# Reading a minibinder interface through its substitutions

The target is a DUF427 domain-containing protein.

Target sequence: MPRAVWNGTVIAESPTTIVVEGNHYFPPESVRREYLRDSQTHTVCPWKGTASYYDVVVNGQVNRDAAWYYPTPKEAARQIAGYIAFWRGVRIEV

Starting binder: GKEELRREIRRLIRELEENELSEEEKQRIYRRISRLLGELAAEVKRSGKGAKEAALFFTYVMIALARIGRKP

Predicted structure:
Amino acid sequence: MPRAVWNGTVIAESPTTIVVEGNHYFPPESVRREYLRDSQTHTVCPWKGTASYYDVVVNGQVNRDAAWYYPTPKEAARQIAGYIAFWRGVRIEV
Amino acid sequence: GKEELRREIRRLIRELEENELSEEEKQRIYRRISRLLGELAAEVKRSGKGAKEAALFFTYVMIALARIGRKP
């Protein structure tokens, strides 16, 4: 079962992730929101749309912009609307 | 037209591949590609023609961007 782990802590766990471009996108309900902090960073993917970001915060340690999601994706990426993916040292264990 | 849109998108992808660009410069190009893809999709819908060619082109764009090292 896919899990996102950082700093010894499970941030998300779900059997129903969607894989796009090799990234596991977790259903929003499977993500432990106590470890997420809003970020003001936004980036554009030409075919997925505008990504929004969270920092991942565990035990006072901050991993800036380590999670992203598409709240209003373009049509080609509609299946991952609101789903959350991770990078920057957040490990995916399958 | 559709071919002119595809040609401009290819040019922008080549610019990304062949130059060392700042993150701001890359985002400016990504925004332009995003708008042109939207225009291509709208033209396909309006004309009722070229859906297969557009789908193949979309796949090319997704693959090219992945090779450039896009994560989000």

Every structure and binding effect described here is a computer prediction, not a measurement.

## 1. Y30→F

Q: Binder Y30, on helix 2, rests against target V44 and P46. Is Y30→F enhancing, neutral or detrimental for affinity?

A: Neutral, by prediction, so the starting design remains the incumbent. F30 keeps the contact with target P46 and loses the one with V44, suggesting that the tyrosine hydroxyl adds little.

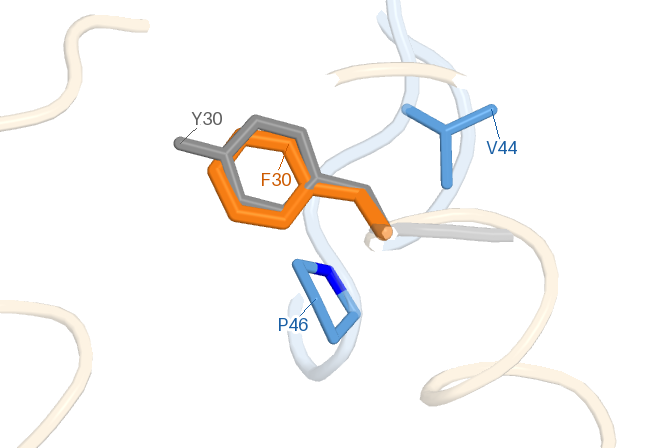
Y30→F beside target V44 and P46, with the old side chain in gray, the new one in orange and target residues in blue. Here and below, any dashes link polar atoms that lie close in one sampled model; some don't hold up in repeat predictions, and the text doesn't count them.

## 2. R70→N and K71→R

Q: In the binder's tail, R70 hydrogen-bonds to the backbone of target V44, touches C45 and sits near the positive K48. Binder K71 hydrogen-bonds to target N23 and touches W87. Do R70→N and K71→R damage binding?

A: They don't; predicted binding improves, and this candidate becomes the incumbent. N70 only grazes target C45, P46 and K48, while R71 keeps the bond to target N23 but leaves W87. Relief of charge repulsion may explain the gain, though neither substitution is tested alone.

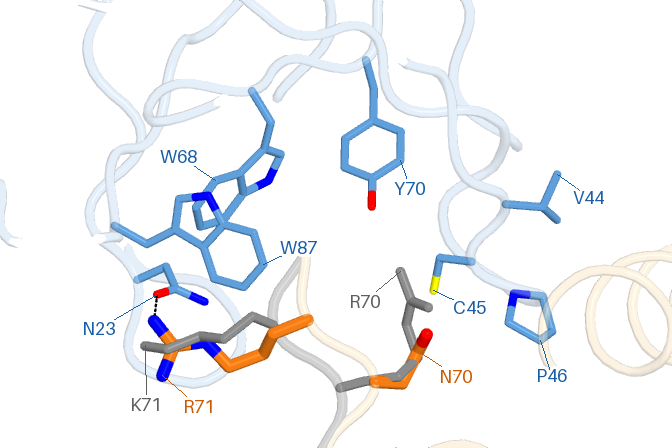
R70→N and K71→R with target N23, V44, C45, P46, W68, Y70 and W87.

## 3. I33→W and N70→T

Q: Binder I33, on helix 2, leans on target P46, and binder N70 skims target C45, P46 and K48. Before I33→W and N70→T go on an order sheet, do they hurt binding?

A: Yes, predicted binding suffers badly, and the incumbent stays. The candidate cannot be reliably placed on the target. Tryptophan may be too bulky beside target P46, but the threonine could also contribute.

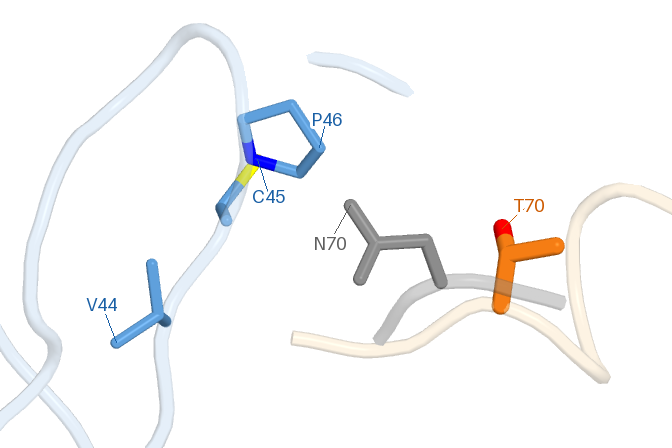
N70→T near target V44, C45 and P46.

## 4. Q27→I and Y30→F

Q: On helix 2, binder Q27 touches target T43 and V44 and hydrogen-bonds to the V44 backbone, while binder Y30 meets target P46. Is Q27→I with Y30→F a gain, a loss or neutral?

A: A large predicted loss, with no dependable binding position, so neither is kept. Y30→F was neutral in the starting design, which casts suspicion on Q27→I: an isoleucine side chain cannot form glutamine's hydrogen bond.

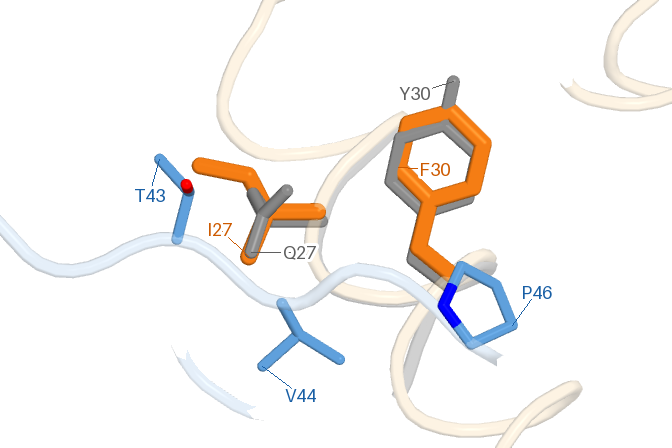
Q27→I and Y30→F laid onto the incumbent's pose, with target T43, V44 and P46.

## 5. S34→L

Q: Binder S34, on helix 2, touches target P46 and makes both backbone and side-chain hydrogen bonds with target K74. What happens to binding with S34→L?

A: Binding is expected to deteriorate sharply, and serine stays. No trustworthy complex emerges. Leucine removes the hydroxyl and adds greasy bulk at a spot that probably suits a small polar residue.

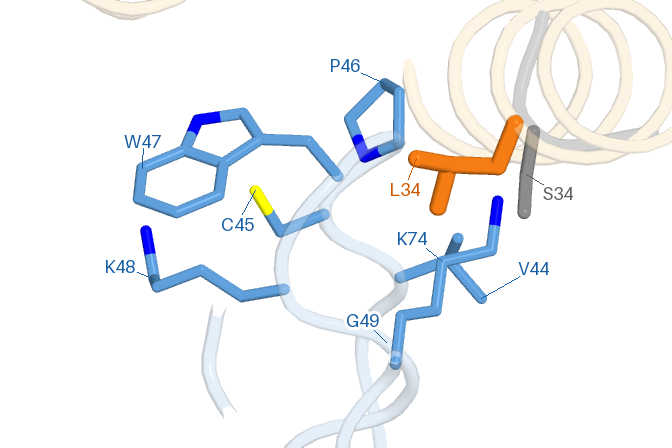
S34→L overlaid on the incumbent's pose, with target V44 through G49 and K74.

## 6. L65→F and R71→G

Q: Binder L65, on helix 3, sits against target P46, and binder R71 hydrogen-bonds to target N23. Is L65→F with R71→G enhancing, neutral or detrimental?

A: Detrimental in the prediction, so the incumbent holds. F65 reaches target P46 and W47, and G71 has a backbone hydrogen bond with target N23. Elsewhere, binder Q27 stops nestling against target V44, and backbone hydrogen bonds vanish between binder S34 and target K74 and between binder P72 and target Y70. The larger ring or a floppier tail may shift the fit.

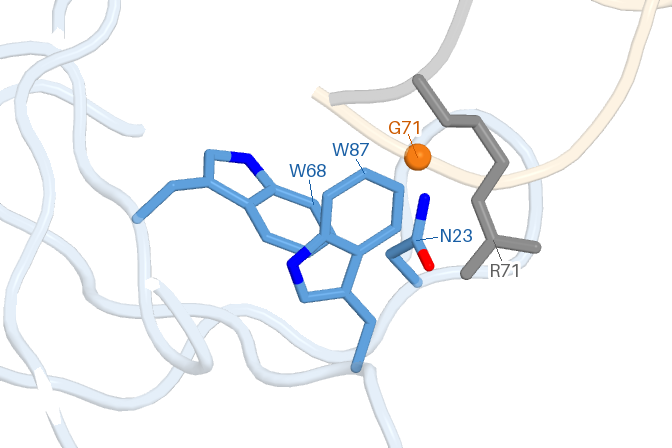
R71→G with target N23, W68 and W87.

## 7. R11→A

Q: Binder R11, on helix 1, has no lasting contact with the target. Does R11→A damage binding?

A: It doesn't; computed binding is stable, and the incumbent is unchanged. Alanine makes no consistent contact either, as expected of a position away from the interface.

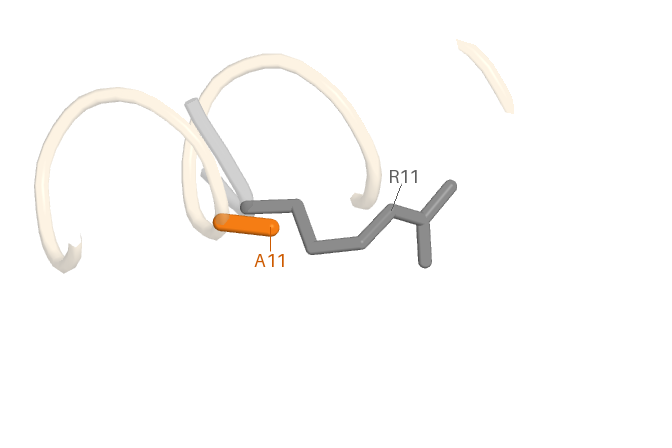
R11→A, with no target residue near enough to draw.

## 8. R31→I and M62→I

Q: Binder R31, on helix 2, lies against target V44, and binder M62, on helix 3, against target W47. Before ordering R31→I with M62→I, should we expect them to hurt binding?

A: Yes, modelled binding suffers greatly, and both are dropped. The binder's placement becomes uncertain. Isoleucine branches close to the backbone and may lack the reach of these long, flexible side chains, though either substitution could be responsible.

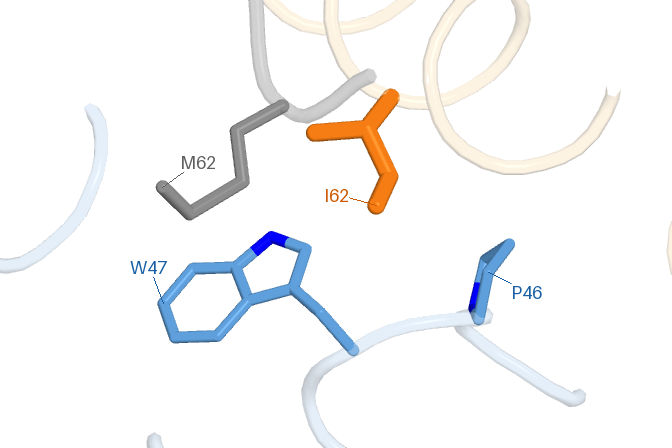
M62→I beside target P46 and W47.

## 9. M62→Q

Q: Binder M62 presses against the ring of target W47. Is M62→Q alone a gain, a loss or neutral?

A: A large computed loss, so methionine stays. The prediction settles on no convincing arrangement. Glutamine is similar in length but polar, suggesting that this tryptophan favors a nonpolar partner.

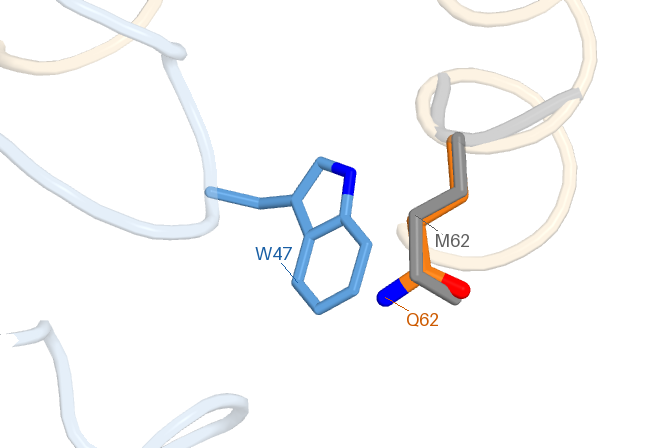
M62→Q laid onto the incumbent's pose beside target W47.

## 10. G38→D

Q: Binder G38, on helix 2, makes no persistent contact with the target. What happens when the binder carries G38→D?

A: Predicted binding improves greatly, making this the new incumbent. D38 forms a salt bridge with target K74, the lysine that binder S34 already engages from one helical turn away. That added charge pairing probably drives the gain. In the tail, binder R71 loses its hydrogen bond to target N23 and now pairs with target E21.

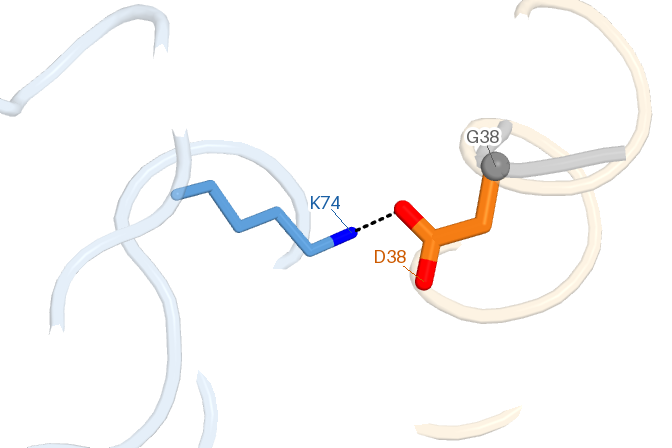
G38→D with target K74.

## 11. Y30→Q and D38→F

Q: Binder Y30 rests on target P46, and binder D38 pairs with target K74. How would you classify Y30→Q with D38→F: enhancing, neutral or detrimental?

A: Strongly detrimental, by prediction, and neither is carried forward. There is no reliable complex to inspect. Phenylalanine cannot form the salt bridge, and glutamine offers the proline no aromatic face, so both may cost something.

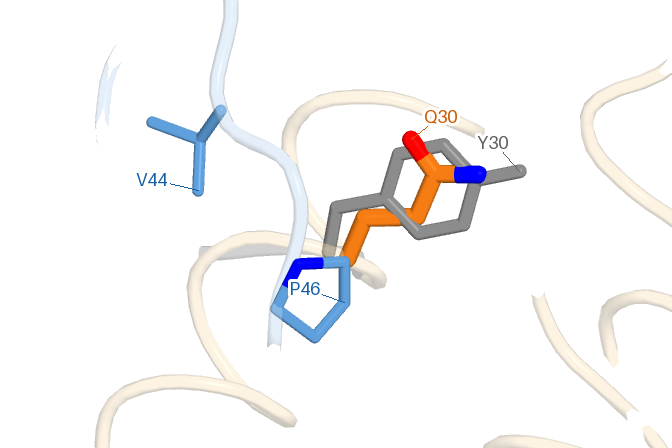
Y30→Q superimposed on the incumbent's pose, with target V44 and P46.

## 12. A66→P

Q: Binder A66, on helix 3, just brushes target E21. Does A66→P damage binding?

A: It does; predicted binding suffers, and alanine stays. P66 makes firmer contact with target E21, but that glutamate loses its salt bridge to binder R71. Proline lacks the backbone NH that a helix uses, so it may distort helix 3 and displace the tail.

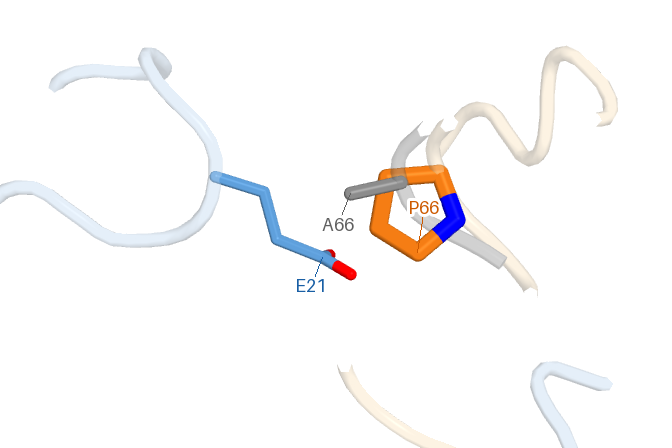
A66→P beside target E21.

## 13. Q27→M

Q: Binder Q27 touches target T43 and hydrogen-bonds to the backbone of target V44. Before Q27→M goes into an order, does it hurt binding?

A: Yes, computed binding suffers severely, and the incumbent stands. The candidate finds no well-defined position. Methionine is long and flexible like glutamine but has no amide, which points to the hydrogen bond as the important feature.

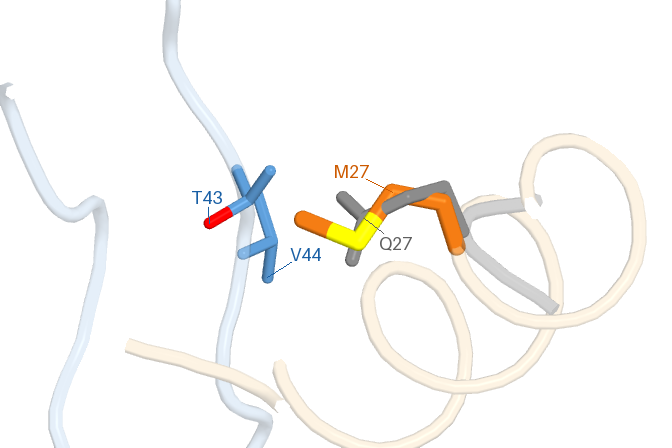
Q27→M overlaid on the incumbent's pose, with target T43 and V44.

## 14. S34→Q and M62→W

Q: Binder S34 contacts target P46 and K74, while binder M62 meets target W47. Would you label S34→Q with M62→W a gain, a loss or neutral?

A: A large predicted loss, and both are discarded. How the chains would meet is unclear. Glutamine is still polar and tryptophan still hydrophobic, but each is larger than the residue it replaces, so crowding at either site is plausible.

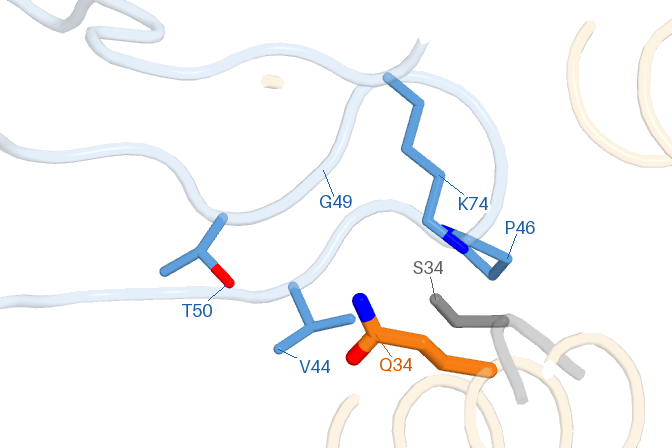
S34→Q with target V44, P46, G49, T50 and K74.

## 15. Q27→I

Q: Binder Q27 lies against target T43 and bonds to the target's V44 backbone. What happens with Q27→I on its own?

A: Binding is predicted to deteriorate steeply, with no credible docking, so glutamine stays. This substitution could therefore account for candidate 4 by itself. Branched and unbranched nonpolar replacements both fare poorly, strengthening the case for the amide.

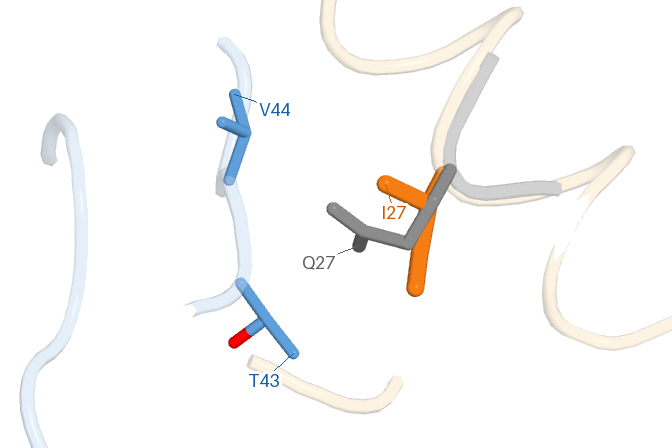
Q27→I laid onto the incumbent's pose, with target T43 and V44.

## 16. S34→D and F58→L

Q: Binder S34 touches target P46 and bonds to target K74. Binder F58, on helix 3, fits against target W47 and A76. Is S34→D with F58→L enhancing, neutral or detrimental?

A: Detrimental to modelled affinity, so the incumbent remains. D34 trades serine's contacts for a salt bridge with target K74 and contact with V44, while L58 hardly reaches target W47 and A76. Another acid may add little beside binder D38, and the smaller leucine may leave a gap, but these effects cannot be separated.

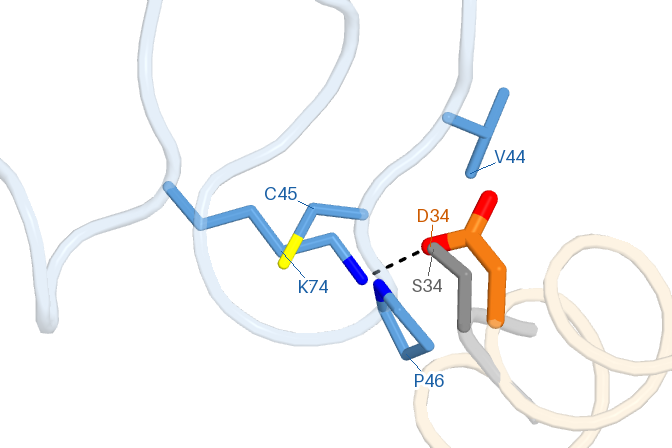
S34→D with target V44, C45, P46 and K74.

## 17. M62→E and A66→L

Q: Binder M62 leans on target W47, and binder A66 lightly contacts target E21. Do M62→E and A66→L damage binding?

A: They do; predicted binding suffers heavily, and neither is kept. E62 still touches target W47, and L66 meets target E21. However, binder F58 loses target W47 and A76, and binder R71 loses its salt bridge to target E21. Charge beside the tryptophan may unsettle the nonpolar patch, while leucine, like proline before it, may disturb the tail.

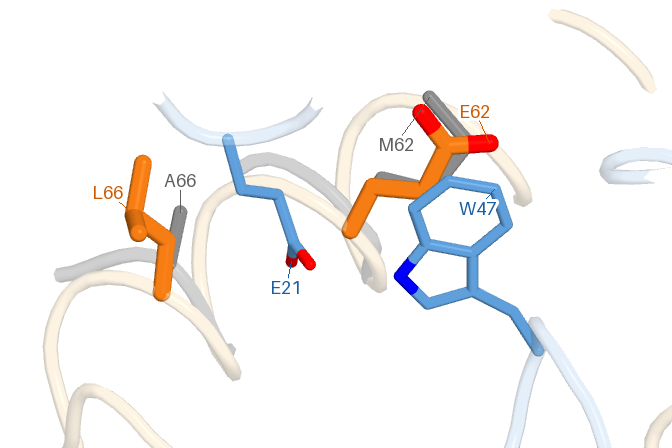
M62→E and A66→L with target E21 and W47.

## 18. L37→F and D38→Q

Q: On helix 2, binder L37 touches target P46, and binder D38 forms the salt bridge with target K74. Before ordering L37→F with D38→Q, do we expect them to hurt binding?

A: Yes, predicted binding falls a long way, and the incumbent holds. The binding geometry is left unresolved. Glutamine removes the negative charge and phenylalanine may crowd the proline; either could explain the result.

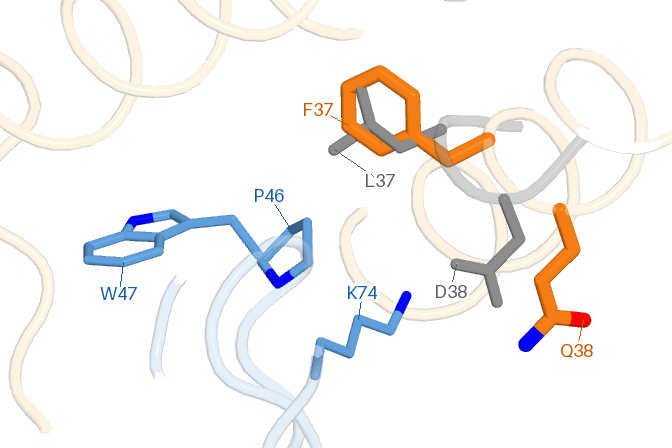
L37→F and D38→Q with target P46, W47 and K74.

## The best design and what this target wants

Candidate 10 is the best overall. It carries G38→D, R70→N and K71→R, has a confidently modelled interface, and is predicted to bind far better than the start.

Final binder: GKEELRREIRRLIRELEENELSEEEKQRIYRRISRLLDELAAEVKRSGKGAKEAALFFTYVMIALARIGNRP

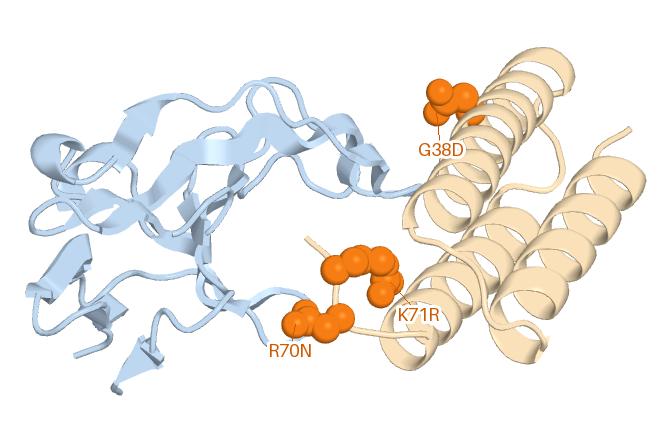
The final complex, with the target in pale blue, the binder in pale orange and side chains that differ from the start as orange spheres.

The predictions favor a close nonpolar fit around the target's P46 and W47 loop. Binder Y30, I33, L37 and L65 surround the proline, and phenylalanine serves about as well as tyrosine at position 30. Binder F58 and M62 meet the tryptophan, with position 62 apparently needing a flexible, nonpolar side chain.

Around that patch, they favor specific polar partners: glutamine at binder position 27 for the target's V44 backbone, and a small serine at 34 plus aspartate at 38 for target K74. The preferred tail combines a neutral residue at 70, near target K48, with arginine at 71, which pairs with target E21. Binder P72, never varied here, nestles against target Y53, W68 and W87.

The predictions argue against nonpolar replacements at binder position 27, leucine at 34, polar residues at 62 and proline at 66. Larger aromatics at 33, 37, 62 or 65, a smaller residue at 58 and removal of the acid at 38 also appear in poorer candidates, though each came with a second substitution that may share the blame.